# Design review: a minibinder for a Streptomyces anti-sigma factor antagonist

The binder covers a surface formed by helices and neighboring loops of a Streptomyces anti-sigma factor antagonist. The site mixes hydrophobic side chains with polar and acidic ones, and the 63-residue minibinder meets it with two helices. All structures and changes in binding described here come from computation, not measurement.

Target sequence: MPPHHGARPRPLPSEQTAATADISVVSLHGAIDHHTVDDLSDTLLFPRGTAAARTVINLSAVTFIDSSGINAFITAHHAAQRAGGWLRLAGPIEPVLRVIQIVGLDEIMGCYPSTRRALAA

Starting binder: SSSDPKRLLESVARDLEETRDDPELYAFHIRQKERLVRYFRENGLLSSEVEAIIREIEEILNR

The predicted pose of the binder on its target:
Amino acid sequence: MPPHHGARPRPLPSEQTAATADISVVSLHGAIDHHTVDDLSDTLLFPRGTAAARTVINLSAVTFIDSSGINAFITAHHAAQRAGGWLRLAGPIEPVLRVIQIVGLDEIMGCYPSTRRALAA
Amino acid sequence: SSSDPKRLLESVARDLEETRDDPELYAFHIRQKERLVRYFRENGLLSSEVEAIIREIEEILNR
Repeated sequence: MPPHHGARPRPLPSEQTAATADISVVSLHGAIDHHTVDDLSDTLLFPRGTAAARTVINLSAVTFIDSSGINAFITAHHAAQRAGGWLRLAGPIEPVLRVIQIVGLDEIMGCYPSTRRALAA
Repeated sequence: SSSDPKRLLESVARDLEETRDDPELYAFHIRQKERLVRYFRENGLLSSEVEAIIREIEEILNR
């Protein structure tokens, strides 16, 4: 059931797996925008198995990202740093990669062509 | 096709309206607007629709 006091944002579908004992992979699907960004923020700040705070974000199924999504990733990056971990972006399709590059998000955190590359970094 | 400059700048305008009382986030969105506009200008992506949204953003900044 959708919650109801104020508008509930739309879900941003995600899956999380443990790639190693210390590293999680979070795979995101769809558009990251004002409608979905609160759900994204919850996913990024409260992942299951948070002991290591080291996360690869698989963007290969993400179709759009805007300034609110960029802010959510920056906020999550700082939270990971405070916990002694990191956040890495992986596999953005060309339109999403272009936004990441224009706004300079790849100057703040690692951005890799695939989850495999992000894990091996 | 590229990302839609109109859609991206409309998102910035909304973010500025919503974060006016948060100086750090407000400044962040101003910086994103500046990077996007520079890119669109340098790449010939300033259509009349995009320029109208830029003017709307400037009005927001002046309030």

At the start, binder helix 1 lies along the target's Asp33, His34, Phe64 and Asp66 and reaches Val99. Helix 2 spans the target from Ser67, Ile70, Asn71 and Ile74 to Arg98, Ile102, Val103 and Glu107. Each trial makes one swap in the binder's parent sequence, meaning the best design so far.

## 1. Phe28Ile

Phe28, on binder helix 2, rests against the target's Ile70, Asn71 and Ile74. Computed against the parent sequence, Phe28Ile is about flat for binding and is not kept. The smaller isoleucine makes no lasting target contact, but binder Ser11 and the Val12 backbone gain hydrogen bonds to target Ser67, which may offset the loss.

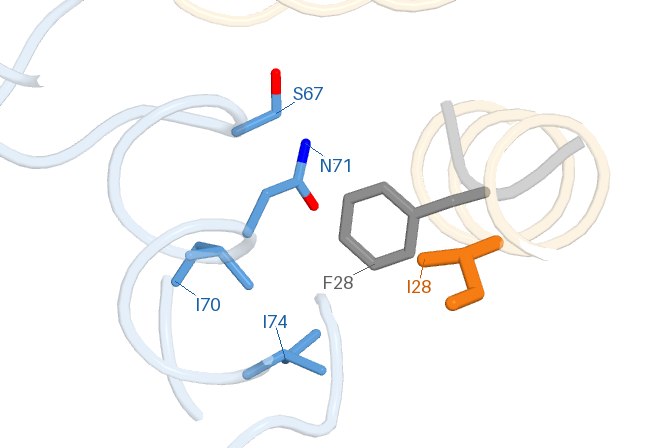
Phe28Ile beside target Ser67, Ile70, Asn71 and Ile74, with the old side chain gray, the new one orange and target residues blue. Dashes in these pictures mark polar contacts in a single prediction; the text follows the consensus of the predictions, so the two can differ.

## 2. Leu25Phe

Leu25, also on helix 2, only grazes target Asn71. The predicted call is that Leu25Phe reduces binding, so the parent sequence stays. The ring settles against Asn71 and Ile74, and binder Ser11 gains hydrogen bonding to target Ser67. These added contacts do not explain the decline.

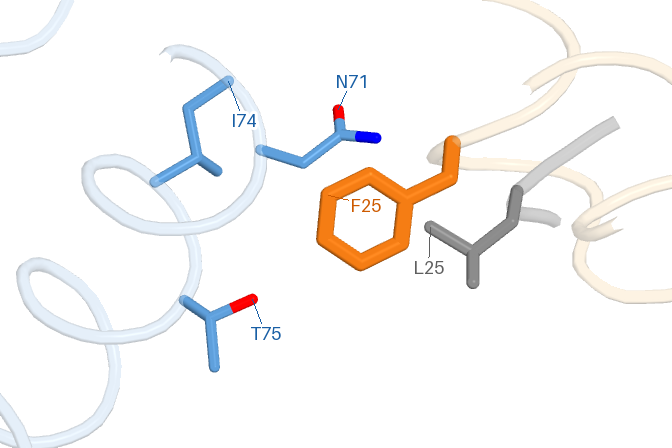
Leu25Phe with target Asn71, Ile74 and Thr75.

## 3. His29Tyr

His29, on helix 2, touches and hydrogen-bonds to target Ser67. With His29Tyr, predicted affinity goes up, and the variant becomes the parent sequence. Tyrosine lies against Ser67 and Asn71 and hydrogen-bonds to Asn71, so its longer reach plausibly suits this polar patch. The binder also shifts, bringing its N-terminus to target Ile65 and Pro95, which may contribute.

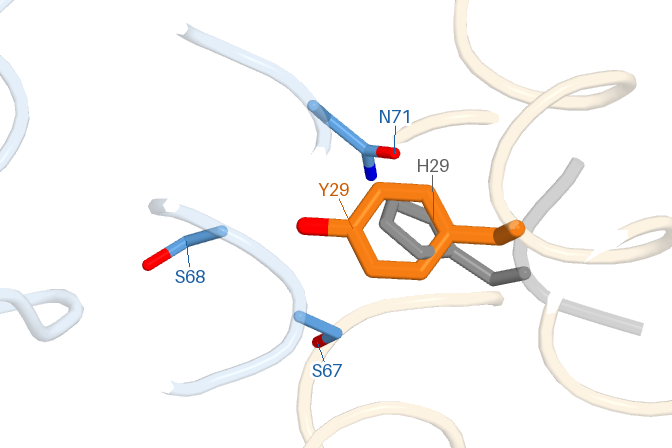
His29Tyr with target Ser67, Ser68 and Asn71.

## 4. Leu25Ser

In the new parent sequence, Leu25 sits against target Asn71. Leu25Ser is evaluated as favorable for predicted binding and is carried forward. Serine hardly reaches Asn71. Elsewhere, binder Asp15 gains hydrogen bonds to target Ser67 and the Ser68 backbone, and binder Asp4 meets Phe64, while the contacts with Ile65 and Pro95 disappear. Removing hydrophobic bulk beside a polar residue may let the binder seat better.

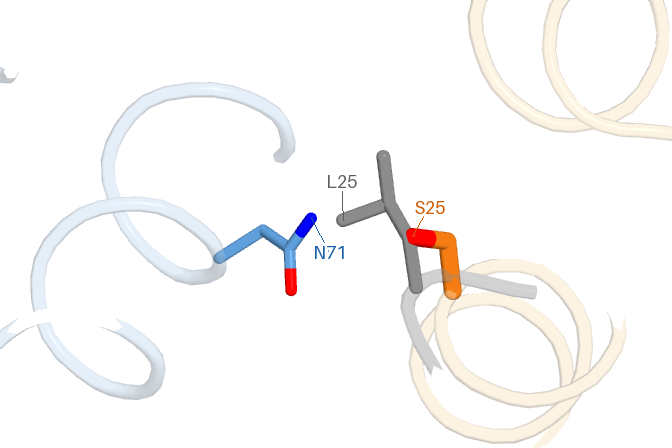
Leu25Ser with target Asn71.

## 5. Ser25Gln

Binder Ser25 makes only glancing contact with target Asn71. The model gives essentially unaltered binding for Ser25Gln, so serine stays. Glutamine likewise just brushes Asn71, and the binder's Val12 backbone loses its hydrogen bond to target Ser67. This position seems to accept polar residues of differing length.

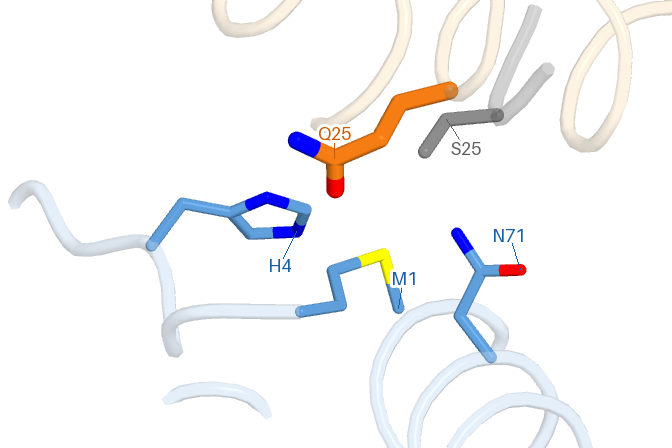
Ser25Gln with target Met1, His4 and Asn71.

## 6. Tyr39Met

Tyr39, on helix 2, leans on target Ile102. Computed against the parent sequence, Tyr39Met is strongly negative for binding and is dropped. The variant has no reliably predicted placement, so its contacts cannot be read. A flexible hydrophobic chain apparently cannot replace tyrosine's broad, rigid side chain.

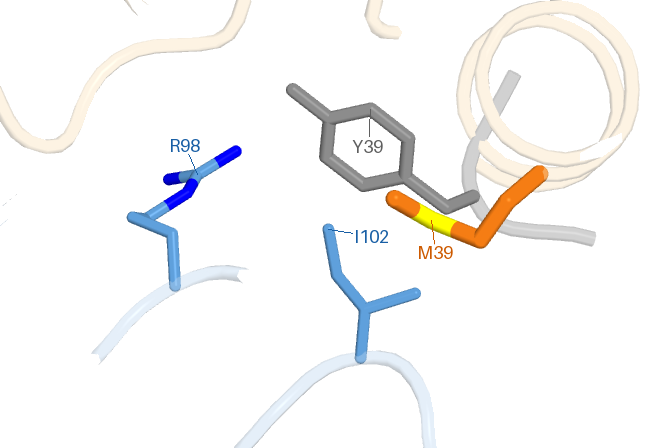
Tyr39Met with target Arg98 and Ile102.

## 7. Tyr39Ala

This swap trims the same tyrosine, which covers target Ile102, to a methyl group. The prediction is that Tyr39Ala reduces binding sharply, and the parent sequence stands. Again no dependable complex emerges. Alanine favors helices, so the likelier cause is the missing side chain, not a disrupted helix.

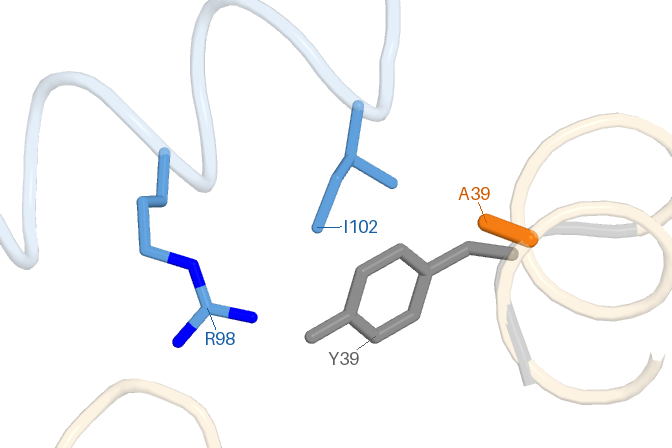
Tyr39Ala with target Arg98 and Ile102.

## 8. Arg14Lys

Arg14, on helix 1, lies against target His34, hydrogen-bonds to it and forms a salt bridge with Asp66. Predicted affinity falls steeply with Arg14Lys, which is set aside. The binder's position becomes uncertain. Lysine keeps the positive charge, suggesting that arginine's reach and flat, hydrogen-bonding guanidinium group are what matter.

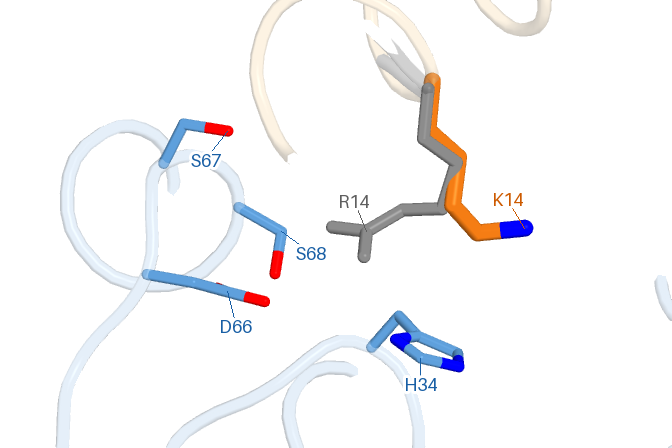
Arg14Lys with target His34, Asp66, Ser67 and Ser68.

## 9. Tyr39Ser

Serine offers a hydroxyl without the ring that binder Tyr39 sets against target Ile102. Tyr39Ser is evaluated as highly unfavorable for predicted binding, so tyrosine remains. No trustworthy binding arrangement is found. Methionine, alanine and serine all lack the aromatic ring, making it the likely requirement, though tyrosine's own hydroxyl could also help.

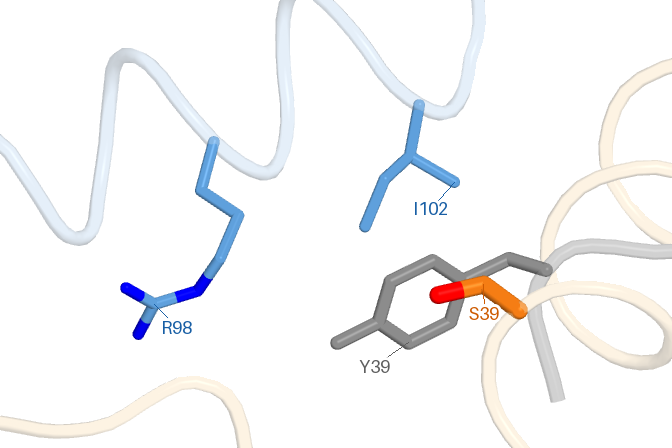
Tyr39Ser with target Arg98 and Ile102.

## 10. Phe28Tyr

Binder Phe28 now contacts target Asn71 and Ile74. The model gives severely impaired binding for Phe28Tyr, and the swap is discarded. Tyrosine keeps Ile74, leaves Asn71, reaches Ile108 and hydrogen-bonds to the Val103 backbone, while the binder's N-terminal contacts rearrange. Since isoleucine was tolerated earlier, the trouble may be fitting a longer, polar-tipped side chain into hydrophobic surroundings.

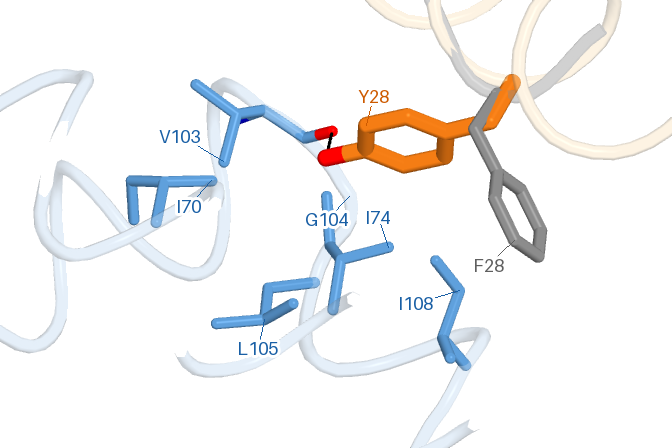
Phe28Tyr, with the old binder laid onto the new pose, near target Ile70, Ile74, Val103 and Ile108.

## 11. Leu36Phe

Leu36, on helix 2, touches target Ile102. Computed against the parent sequence, Leu36Phe is positive for binding and is adopted. The ring spreads across Val99, Ile102 and Val103, probably filling this hydrophobic patch more completely. Helix 1 also adjusts: binder Arg7 pairs with target Asp33, Leu8 moves from Ser67 to Phe64, and Ser11 hydrogen-bonds to Asp66, while Asp4 and Pro5 lose contacts.

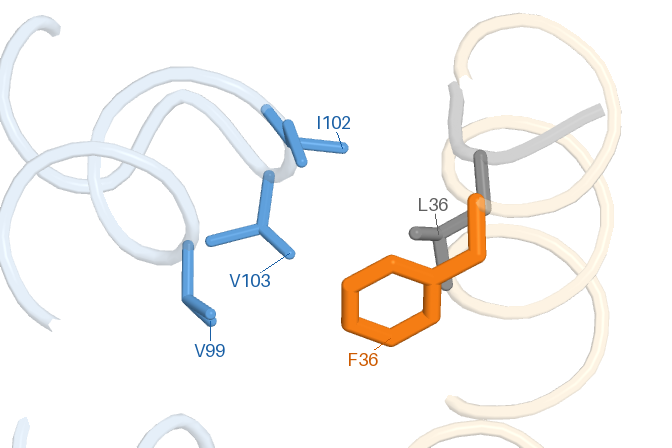
Leu36Phe with target Val99, Ile102 and Val103.

## 12. Arg7Phe

Arg7, on helix 1, forms a salt bridge with target Asp33 and rests on Phe64. The predicted call is that Arg7Phe reduces binding, so arginine stays. Phenylalanine still meets Phe64, but the salt bridge is gone, and binder Leu8 leaves Phe64 as Ser2 arrives there. Arginine probably suits the spot because it serves both the acidic and the aromatic neighbor.

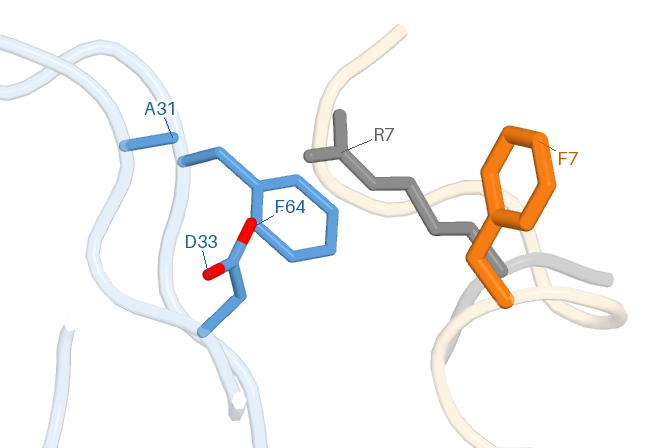
Arg7Phe with target Ala31, Asp33 and Phe64.

## 13. Arg35Gln

Arg35, on helix 2, lies over target Ile102 and Val103 and hydrogen-bonds to the Ile102 backbone. Predicted affinity is about level with Arg35Gln, and the parent sequence is retained. Glutamine contacts Val103 and bonds to that residue's backbone instead. A hydrogen bond to the target backbone may be enough here, with no need for charge.

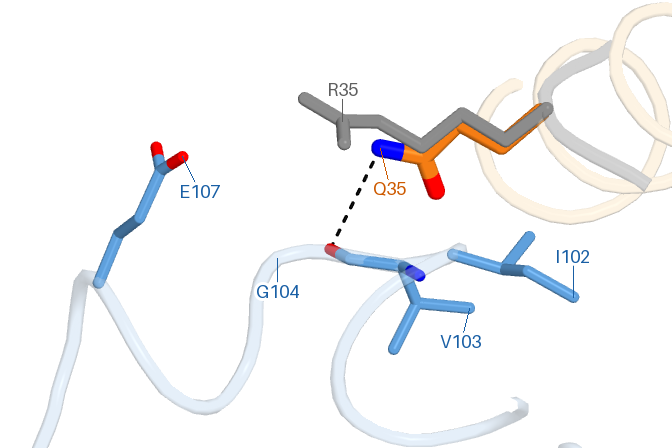
Arg35Gln with target Ile102, Val103, Gly104 and Glu107.

## 14. Gln32Ile

Gln32, on helix 2, sits against target Val103. Gln32Ile is evaluated as favorable for predicted binding and enters the parent sequence. Isoleucine touches the same residue, so no new partner explains the gain. A branched hydrocarbon likely matches valine better and avoids burying a polar amide.

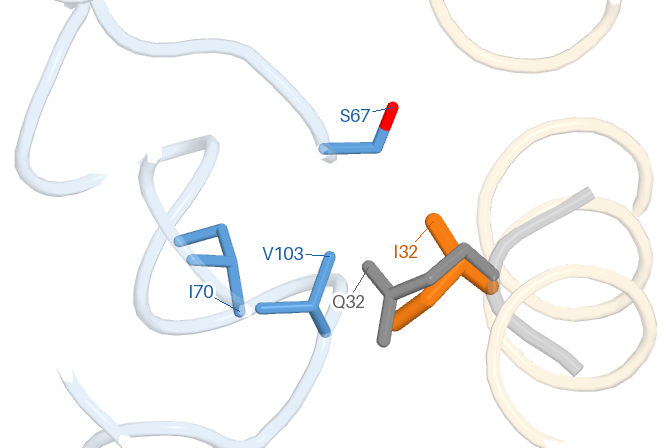
Gln32Ile with target Ser67, Ile70 and Val103.

## 15. Ile32Gly

This swap removes the side chain that binder Ile32 presses against target Val103. The model gives greatly impaired binding for Ile32Gly, and isoleucine is kept. The complex cannot be placed with confidence. Glycine probably leaves a gap over Val103 and may also loosen the helix.

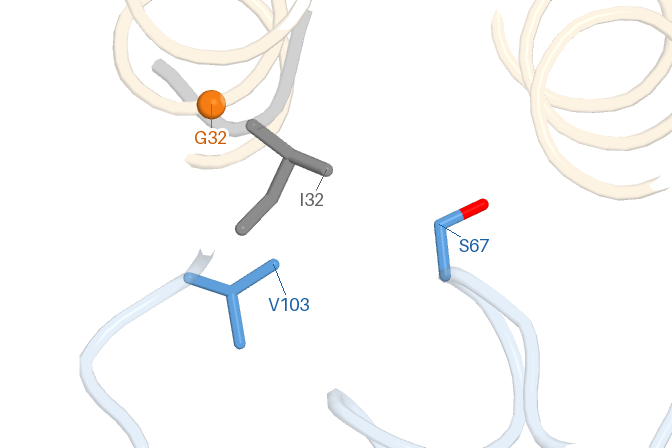
Ile32Gly, with the variant laid onto the earlier design's pose, near target Ser67 and Val103.

## 16. Phe36Tyr

Binder Phe36 covers target Val99, Ile102 and Val103. Computed against the parent sequence, Phe36Tyr is roughly flat for binding and is not taken forward. Tyrosine keeps Ile102 and Val103 but loses Val99. The shared ring seems to do most of the work, with the hydroxyl adding nothing evident.

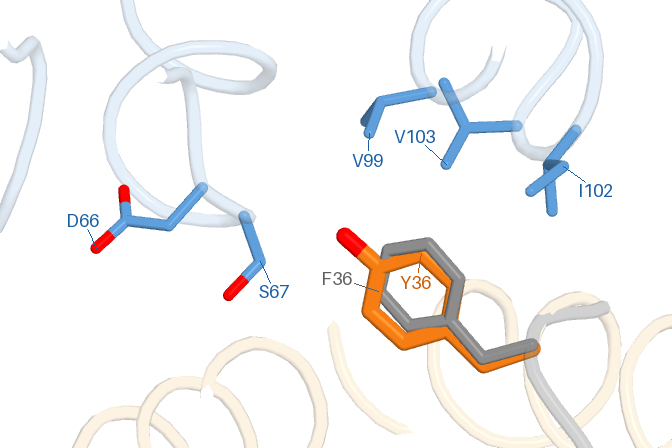
Phe36Tyr with target Asp66, Ser67, Val99, Ile102 and Val103.

## What this target wants from a binder

The best design carries Leu25Ser, His29Tyr, Gln32Ile and Leu36Phe. It is predicted to bind far better than the starting binder, with a confidently modelled interface.

Final binder: SSSDPKRLLESVARDLEETRDDPESYAFYIRIKERFVRYFRENGLLSSEVEAIIREIEEILNR

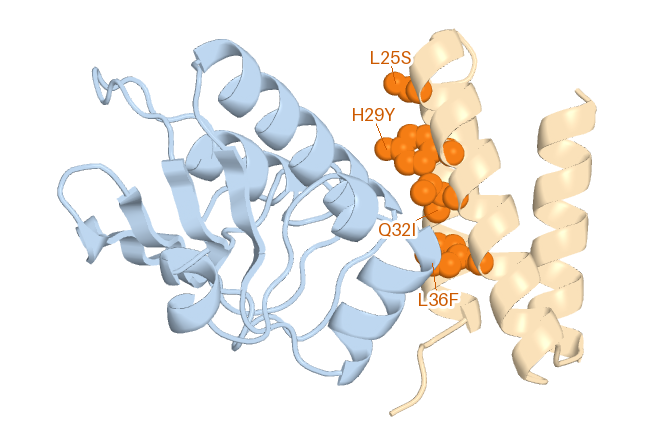
The whole final complex, with the target pale blue, the binder pale orange and side chains that differ from the start as orange spheres.

On binder helix 2, the predictions favor nonpolar cover for the target's Val99, Ile102 and Val103: isoleucine at 32, an aromatic ring at 36 and tyrosine at 39, which also meets target Arg98. Binder position 35 accepts arginine or glutamine, each bonding to the target backbone. Near target Asn71, they favor hydrogen-bonding tyrosine at 29 and a polar residue at 25. Phe28 rests on target Ile74, although isoleucine served about as well in the starting binder.

On helix 1, the predictions favor arginine at 7, beside target Asp33 and Phe64, and at 14, beside His34. Binder Leu8 adds packing against Phe64 and Val99, while Ser11 and Asp15 hydrogen-bond along target Asp66 to Ser68, though none of these was swapped.

The largest predicted losses come from methionine, alanine or serine at binder position 39, glycine at 32, lysine at 14 and tyrosine at 28. Phenylalanine at 7 or 25 is also disfavored. Neither added contacts nor a chemically similar side chain guarantees that predicted binding holds up on this surface.